The target is a transcriptional regulator from Thermoprotei, a group of archaea, or possibly one domain of that protein. Its binding site is mostly helical, mixing hydrophobic and charged side chains from both ends of the chain.

Target sequence: MGLVSSLSDKVAEVLSSKTRVKILKLLCEHGSLNISAIVRLTKLNHKVVKKGLQYLIEQGVIYEISLGRVKTYRLNPANPVARVIYELFTS

The binder is a nanobody, numbered sequentially along its chain, and it starts without a reliably modelled pose.

Starting sequence: QVKLQQSGGGLVQPGGSLRLSCAASESVPNILLEGWYRQAPGNQRELVATIFKSGSTVYADSVKGRFTISRDNAKNTVYLQMNNLEPGDTAVYYCNLIALDEDDGLEKYWGQGTQVTVSS

A model of the two together, with the target as the first chain:
Amino acid sequence: MGLVSSLSDKVAEVLSSKTRVKILKLLCEHGSLNISAIVRLTKLNHKVVKKGLQYLIEQGVIYEISLGRVKTYRLNPANPVARVIYELFTS
Amino acid sequence: QVKLQQSGGGLVQPGGSLRLSCAASESVPNILLEGWYRQAPGNQRELVATIFKSGSTVYADSVKGRFTISRDNAKNTVYLQMNNLEPGDTAVYYCNLIALDEDDGLEKYWGQGTQVTVSS
Repeated sequence: MGLVSSLSDKVAEVLSSKTRVKILKLLCEHGSLNISAIVRLTKLNHKVVKKGLQYLIEQGVIYEISLGRVKTYRLNPANPVARVIYELFTS
Repeated sequence: QVKLQQSGGGLVQPGGSLRLSCAASESVPNILLEGWYRQAPGNQRELVATIFKSGSTVYADSVKGRFTISRDNAKNTVYLQMNNLEPGDTAVYYCNLIALDEDDGLEKYWGQGTQVTVSS
């Protein structure tokens, strides 16, 4: 907490990629989506979307859920950065 | 071209108050957050306060209870009210504004800096 990086700096870093902004806006709007829906709605190529999702998972901003053979992604409400992002895109 | 113009700094005795202003030259669409940073000589720039689009605020531990960030959307202006100032608050203060453009690209704007000096 008392260290260098602030919550607002972390939010800005996460949002520094257009791909990540587009993914996060969709997840805030729809709750959860699978990768095929994200690719279709963003009109980005699959590899670019996959890399964006991997980064967001690694940072703990989003979460992967398996529902049988289908994998979906959603914002992680336990992550303070994710909570701020949710407020930014839904308010 | 949007510019952030800062005002309100100066010299003050310990225990005193100042209010910093940061006025945008025009309305900026899709603002995500606005904030204040400060940098003392020889130190890294540090976050002081942030106000998000939602109105939620975050403060550095060193200024909690003494500083208040607020926004006047009609004037395109963000304020930092600084009370009970201490010599350790001496720094150049910078405001910033982060927004999204029409293509979801992040845009950052910075003010020119305002000197605050708290002398014993």

All structures and binding effects here are model predictions, so experiments might show something different.

Gain, loss or no change from L32Q in the nanobody's CDR1?

Result: Essentially no change is predicted. Neither the greasy leucine nor the polar glutamine gives a dependable pose, so the starting design stays.

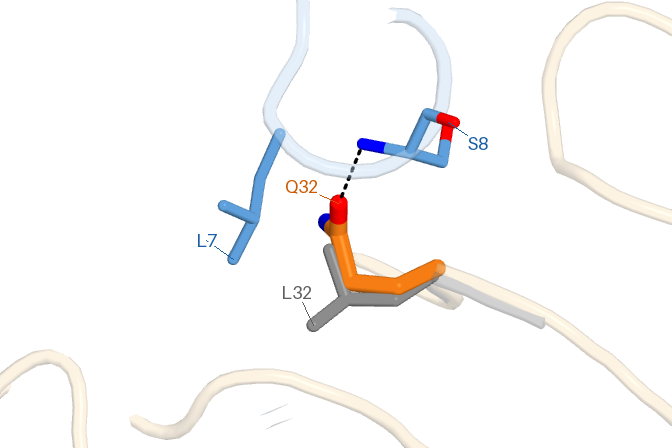
L32Q near target L7 and S8, with the old binder laid onto the new pose; close-ups show old side chains in gray, new ones in orange and target residues in blue. Only one of the repeated predictions is pictured each time, with dashes for its possible hydrogen bonds; the text goes by what most predictions agree on, which may be fewer bonds.

What happens to binding in the D103E variant, altered in CDR3?

Result: It likely goes down. Glutamate keeps the negative charge and adds reach, but with both poses uncertain, contacts cannot explain the drop.

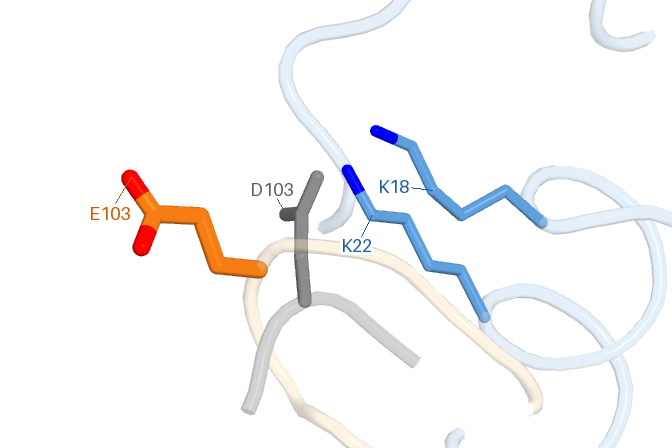
D103E with target K18 and K22.

Would S54G+D103G+D104G+L106Y outcompete the starting design?

Result: No, it is predicted to lose. Three glycines may loosen CDR2 and CDR3, and two negative charges disappear, but the pose remains unresolved and no single substitution can be blamed.

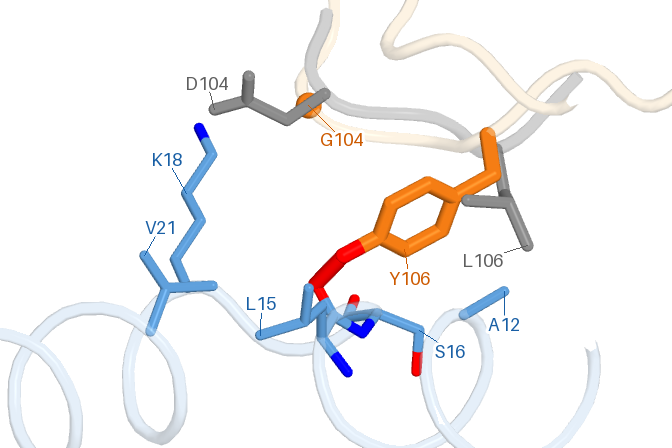
L106Y and D104G near target A12, L15, S16, K18 and V21, with the old binder laid onto the new pose.

Gain, loss or no change from V58I in CDR2?

Result: A large predicted gain. A well-defined pose appears, with I58 resting against target L7. Isoleucine is one carbon larger than valine, and that extra hydrophobic reach may help seat the nanobody. V58I is carried forward in the best design so far.

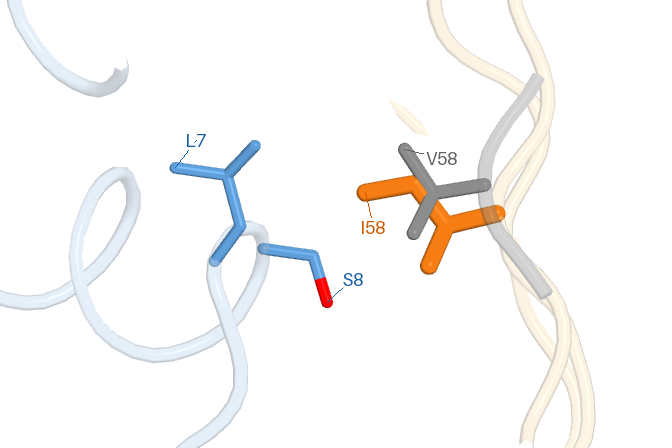
V58I with target L7 and S8.

What happens to binding with L106Y in CDR3?

Result: It likely falls sharply. The nanobody's L106 lies against target L15 and S16, and with tyrosine the pose becomes uncertain. A broad, rigid ring may be too much for this spot.

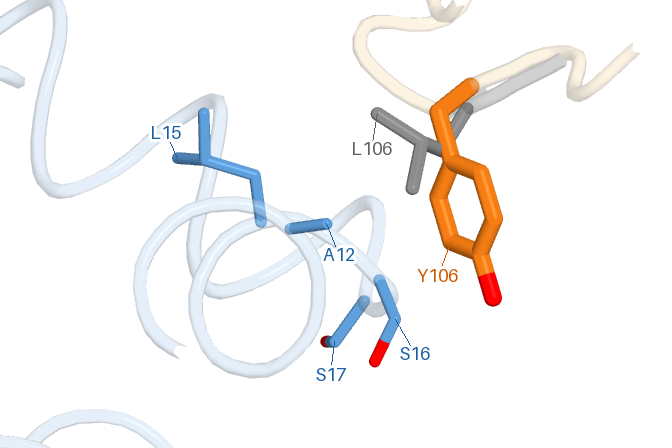
L106Y near target A12, L15, S16 and S17, with the variant laid onto the earlier pose.

Would L33M+F52V+L100I+D103I, spanning all three CDRs, outcompete the best design so far?

Result: No, it is predicted to lose badly, with no reliable pose. Beforehand, the nanobody's F52 contacts target S8, V84 and L88, while L100 contacts V21 and F89. L33 only grazes target S8, and D103 grazes K18 and K22. Shrinking F52 or reshaping L100 could spoil hydrophobic packing, though this step cannot separate the effects.

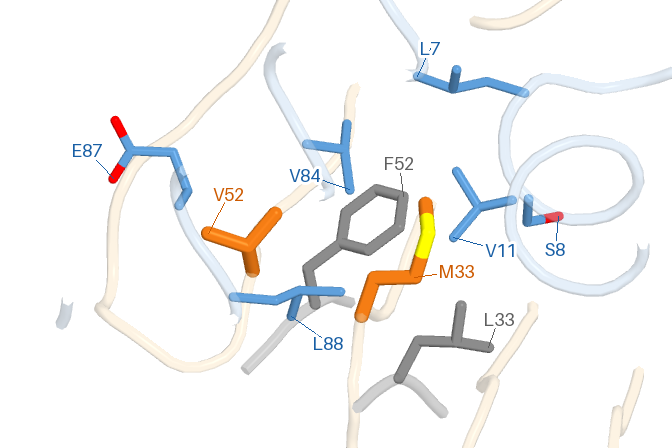
F52V and L33M with target L7, S8, V11, V84, E87 and L88.

Gain, loss or no change from L106G in CDR3?

Result: A large predicted loss, and the pose is no longer clear. Glycine removes the side chain that meets target L15 and S16. Together with the tyrosine result, this suggests a preference for medium size.

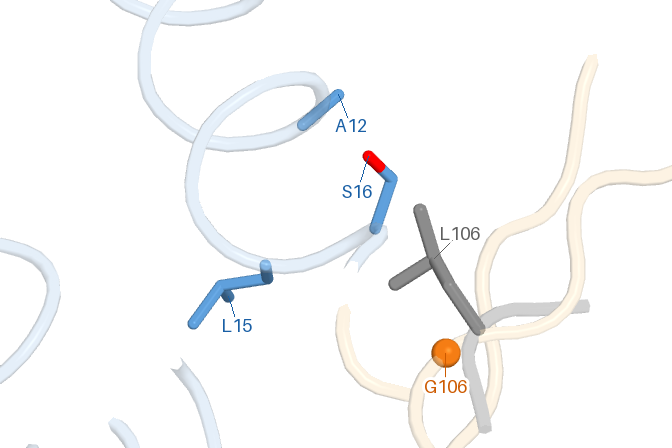
L106G with target A12, L15 and S16.

What happens to binding with L32R+T50L+F52V+I98T, across the three CDRs?

Result: It likely drops steeply, and the pose turns unreliable. A charge replaces the leucine against target L88, and the hydroxyl that hydrogen-bonds to target S8 disappears. The nanobody also gives up its F52 ring and I98, which brushes target A12. Any of these could contribute.

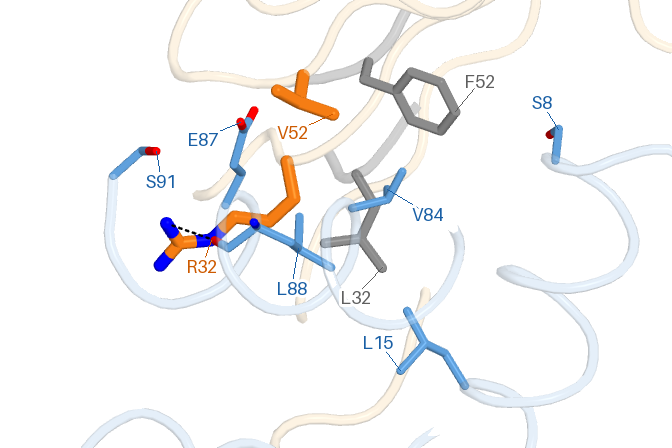
L32R and F52V with target S8, L15, V84, E87, L88 and S91.

Would L32Q, now alongside I58, outcompete the best design so far?

Result: No, it is expected to fall far behind. The nanobody's L32 nestles against target L88, whereas glutamine yields no trustworthy pose. A polar amide probably suits that leucine poorly, a cost the first step could have hidden because it had no settled interface to disrupt.

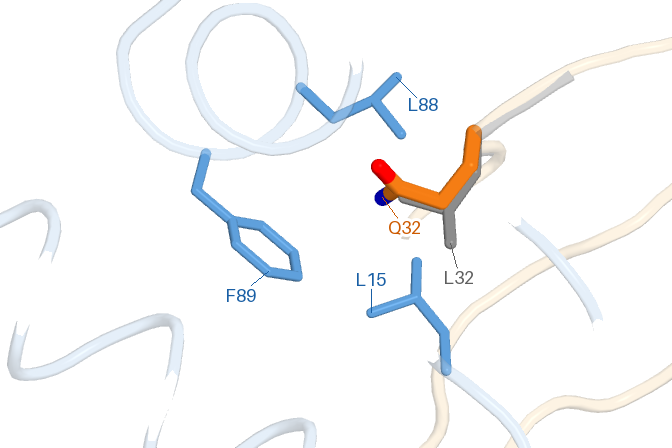
L32Q near target L15, L88 and F89, with the variant laid onto the earlier pose.

Gain, loss or no change from T50L alone in CDR2?

Result: A large predicted loss. The nanobody's T50 both touches and hydrogen-bonds to target S8. Leucine is bulkier and lacks a hydroxyl, and either difference could explain why the model can no longer place the binder.

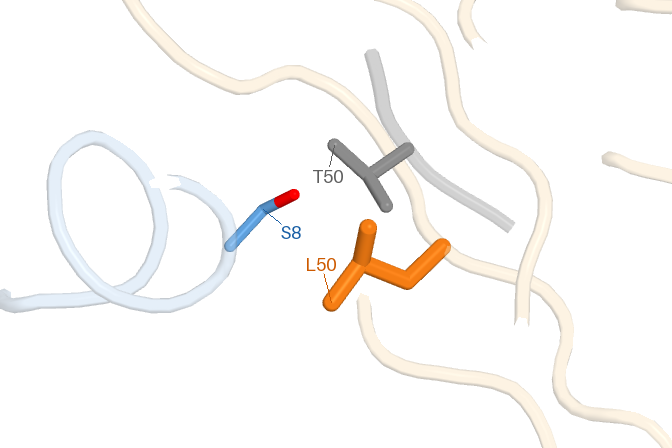
T50L with target S8.

What happens to binding with L33D in CDR1?

Result: It likely goes down a long way, leaving the pose in doubt. The nanobody's L33 makes only glancing contact with target S8, so lost packing explains little. Aspartate may instead be costly because its charge would be partly shielded from water.

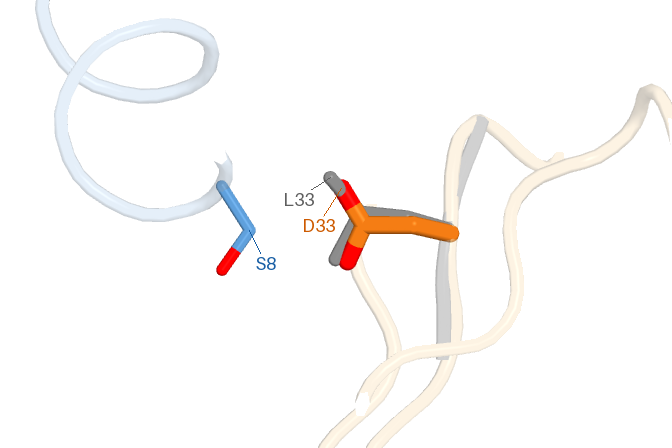
L33D near target S8, with the variant laid onto the earlier pose.

Would S56D in CDR2 outcompete the best design so far?

Result: No, it is predicted to lose by a wide margin, without a dependable pose. The nanobody's S56 sits just within reach of target E87, so aspartate plausibly brings two negative charges too close together.

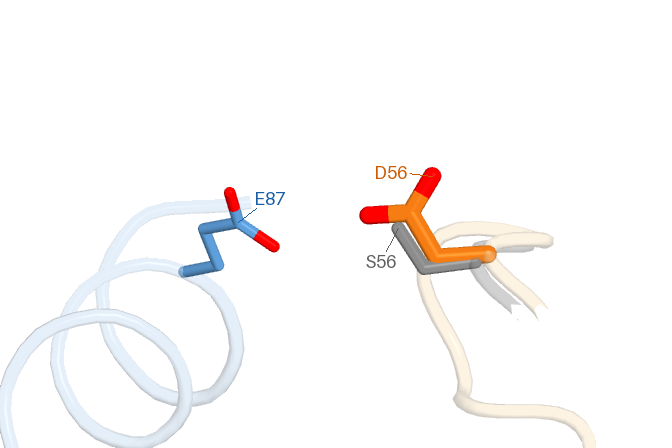
S56D near target E87, with the variant laid onto the earlier pose.

Gain, loss or no change from L32Y+T50H+G105D+L106T, across the three CDRs?

Result: A large predicted loss, with no settled pose. Rings replace the side chains that meet target L88 and S8, aspartate replaces a glycine skimming K18, and a small polar residue replaces the leucine against L15 and S16. Their separate effects are unknown.

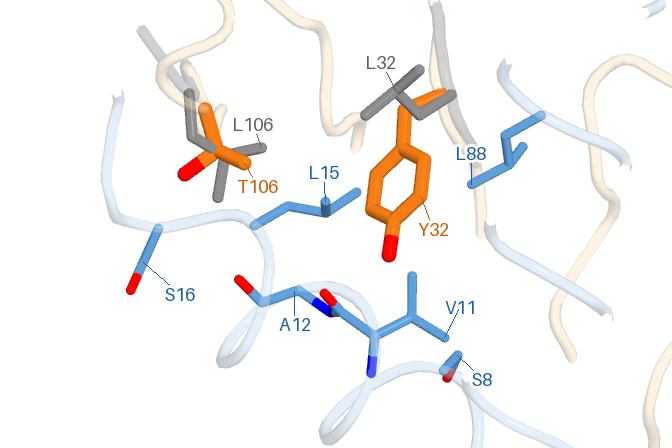
L32Y and L106T near target S8, V11, A12, L15, S16 and L88, with the variant laid onto the earlier pose.

What happens to binding with L33M alone in CDR1?

Result: It likely rises substantially. Where leucine only grazes target S8, methionine settles against both S8 and V11. Its longer, flexible, uncharged side chain seems to reach surface that leucine misses. L33M joins the best design so far, and its earlier appearance shows how a losing combination can hide a helpful substitution.

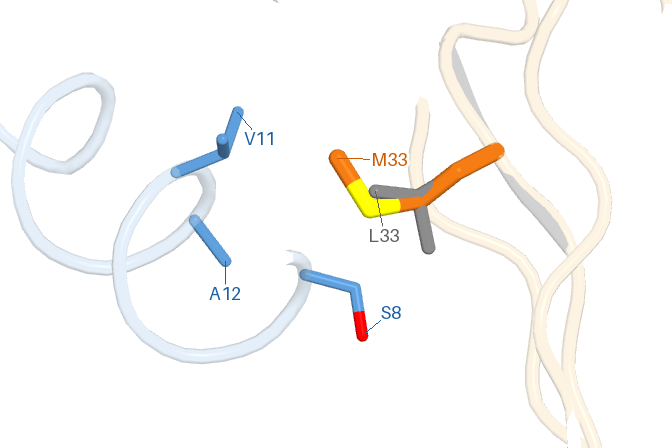
L33M with target S8, V11 and A12.

Would G105I in CDR3 outcompete the best design so far?

Result: No, it is expected to lose heavily. The nanobody's G105 lightly touches target K18, while I105 finds no consistent contact and the binder adopts another pose. The loop may need glycine's small size or backbone freedom.

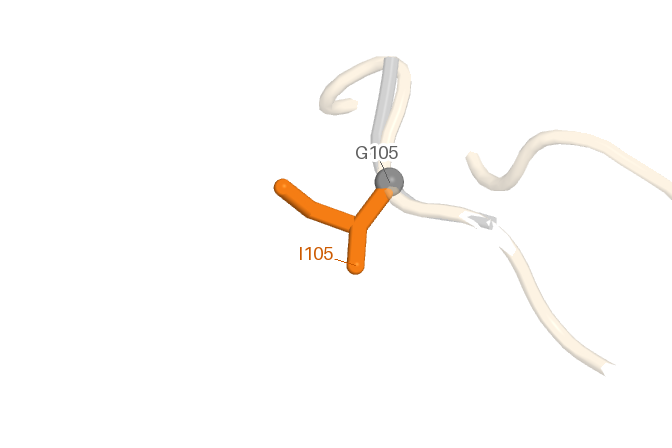
G105I, with the old binder laid onto the new pose and no target residue close enough to draw.

Gain, loss or no change from D104L in CDR3?

Result: A large predicted loss. The nanobody's D104 lies against target V21, K22 and K25, forming salt bridges with both lysines. With leucine, the pose shifts and this position has no lasting contact, suggesting that the charge pairing helps anchor the loop.

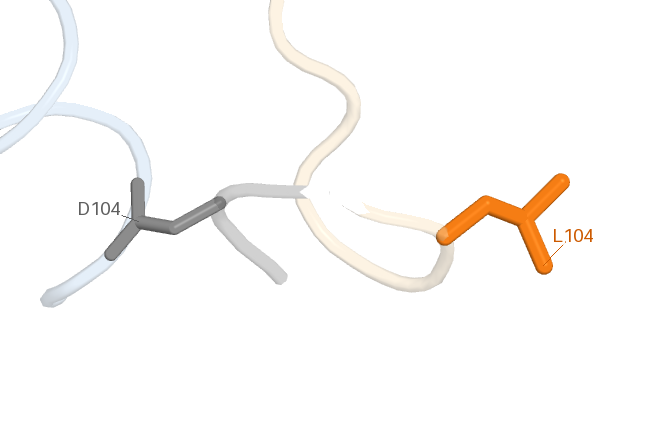
D104L, with the old binder laid onto the new pose and no target residue near enough to show.

What happens to binding with F52L+S54T+Y59M in CDR2, plus L106M in CDR3?

Result: It likely goes up. The nanobody's L52 keeps phenylalanine's contacts with target V84 and L88 but lets go of S8. T54 touches and hydrogen-bonds to target E87, which serine only brushes. M106 retains target A12 and S16 but loses L15, and position 59 has no stable contact before or after.

Elsewhere, the nanobody's S56 gains a hydrogen bond to target E87, K53 settles against L88, and M33 reaches A12, while M33 and I58 lose their packing against S8. The added bonds to E87 may explain the improvement, but no substitution is isolated. All four are kept.

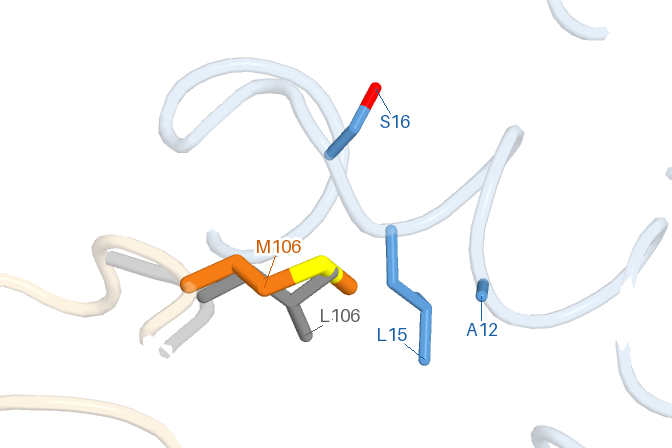
L106M with target A12, L15 and S16.

The best design overall carries L33M+F52L+S54T+V58I+Y59M+L106M. It has a confidently modelled interface and is predicted to bind far better than the start.

Final sequence: QVKLQQSGGGLVQPGGSLRLSCAASESVPNILMEGWYRQAPGNQRELVATILKTGSTIMADSVKGRFTISRDNAKNTVYLQMNNLEPGDTAVYYCNLIALDEDDGMEKYWGQGTQVTVSS

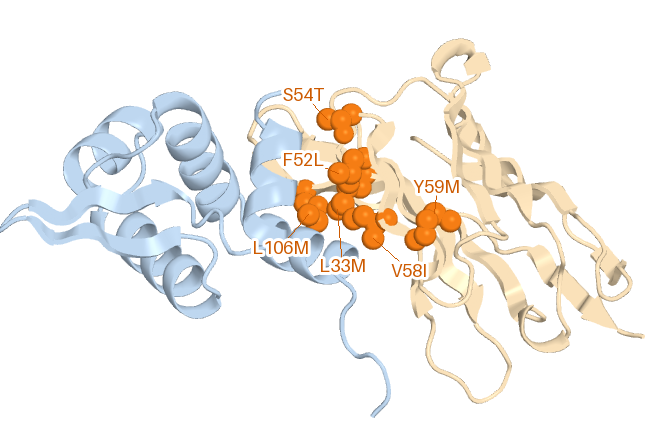
The final complex, with the target in pale blue, the binder in pale orange and side chains that differ from the start as orange spheres.

For this target, the predictions favor well-fitted hydrophobic side chains, with the clearest gains from I58 against target L7 and M33 against V11. The binder's L32 and L52 cover target L88, L100 meets V21 and F89, and position 106 appears to suit leucine or methionine beside A12 and S16.

Polar partners complete the modelled interface. The binder's T50 hydrogen-bonds to target S8, framework Y37 to D9, K53 to the backbone of L88, and T54 and S56 to E87. The binder's D103 and D104 pair with the target's lysine patch of K18, K22 and K25.

The predictions argue against glutamine at binder position 32, aspartate at 33 or 56, leucine at 50 or 104, isoleucine at 105, and tyrosine or glycine at 106. They favor snug nonpolar packing, small hydroxyl-bearing side chains beside target S8 and E87, and negative charge facing the lysines.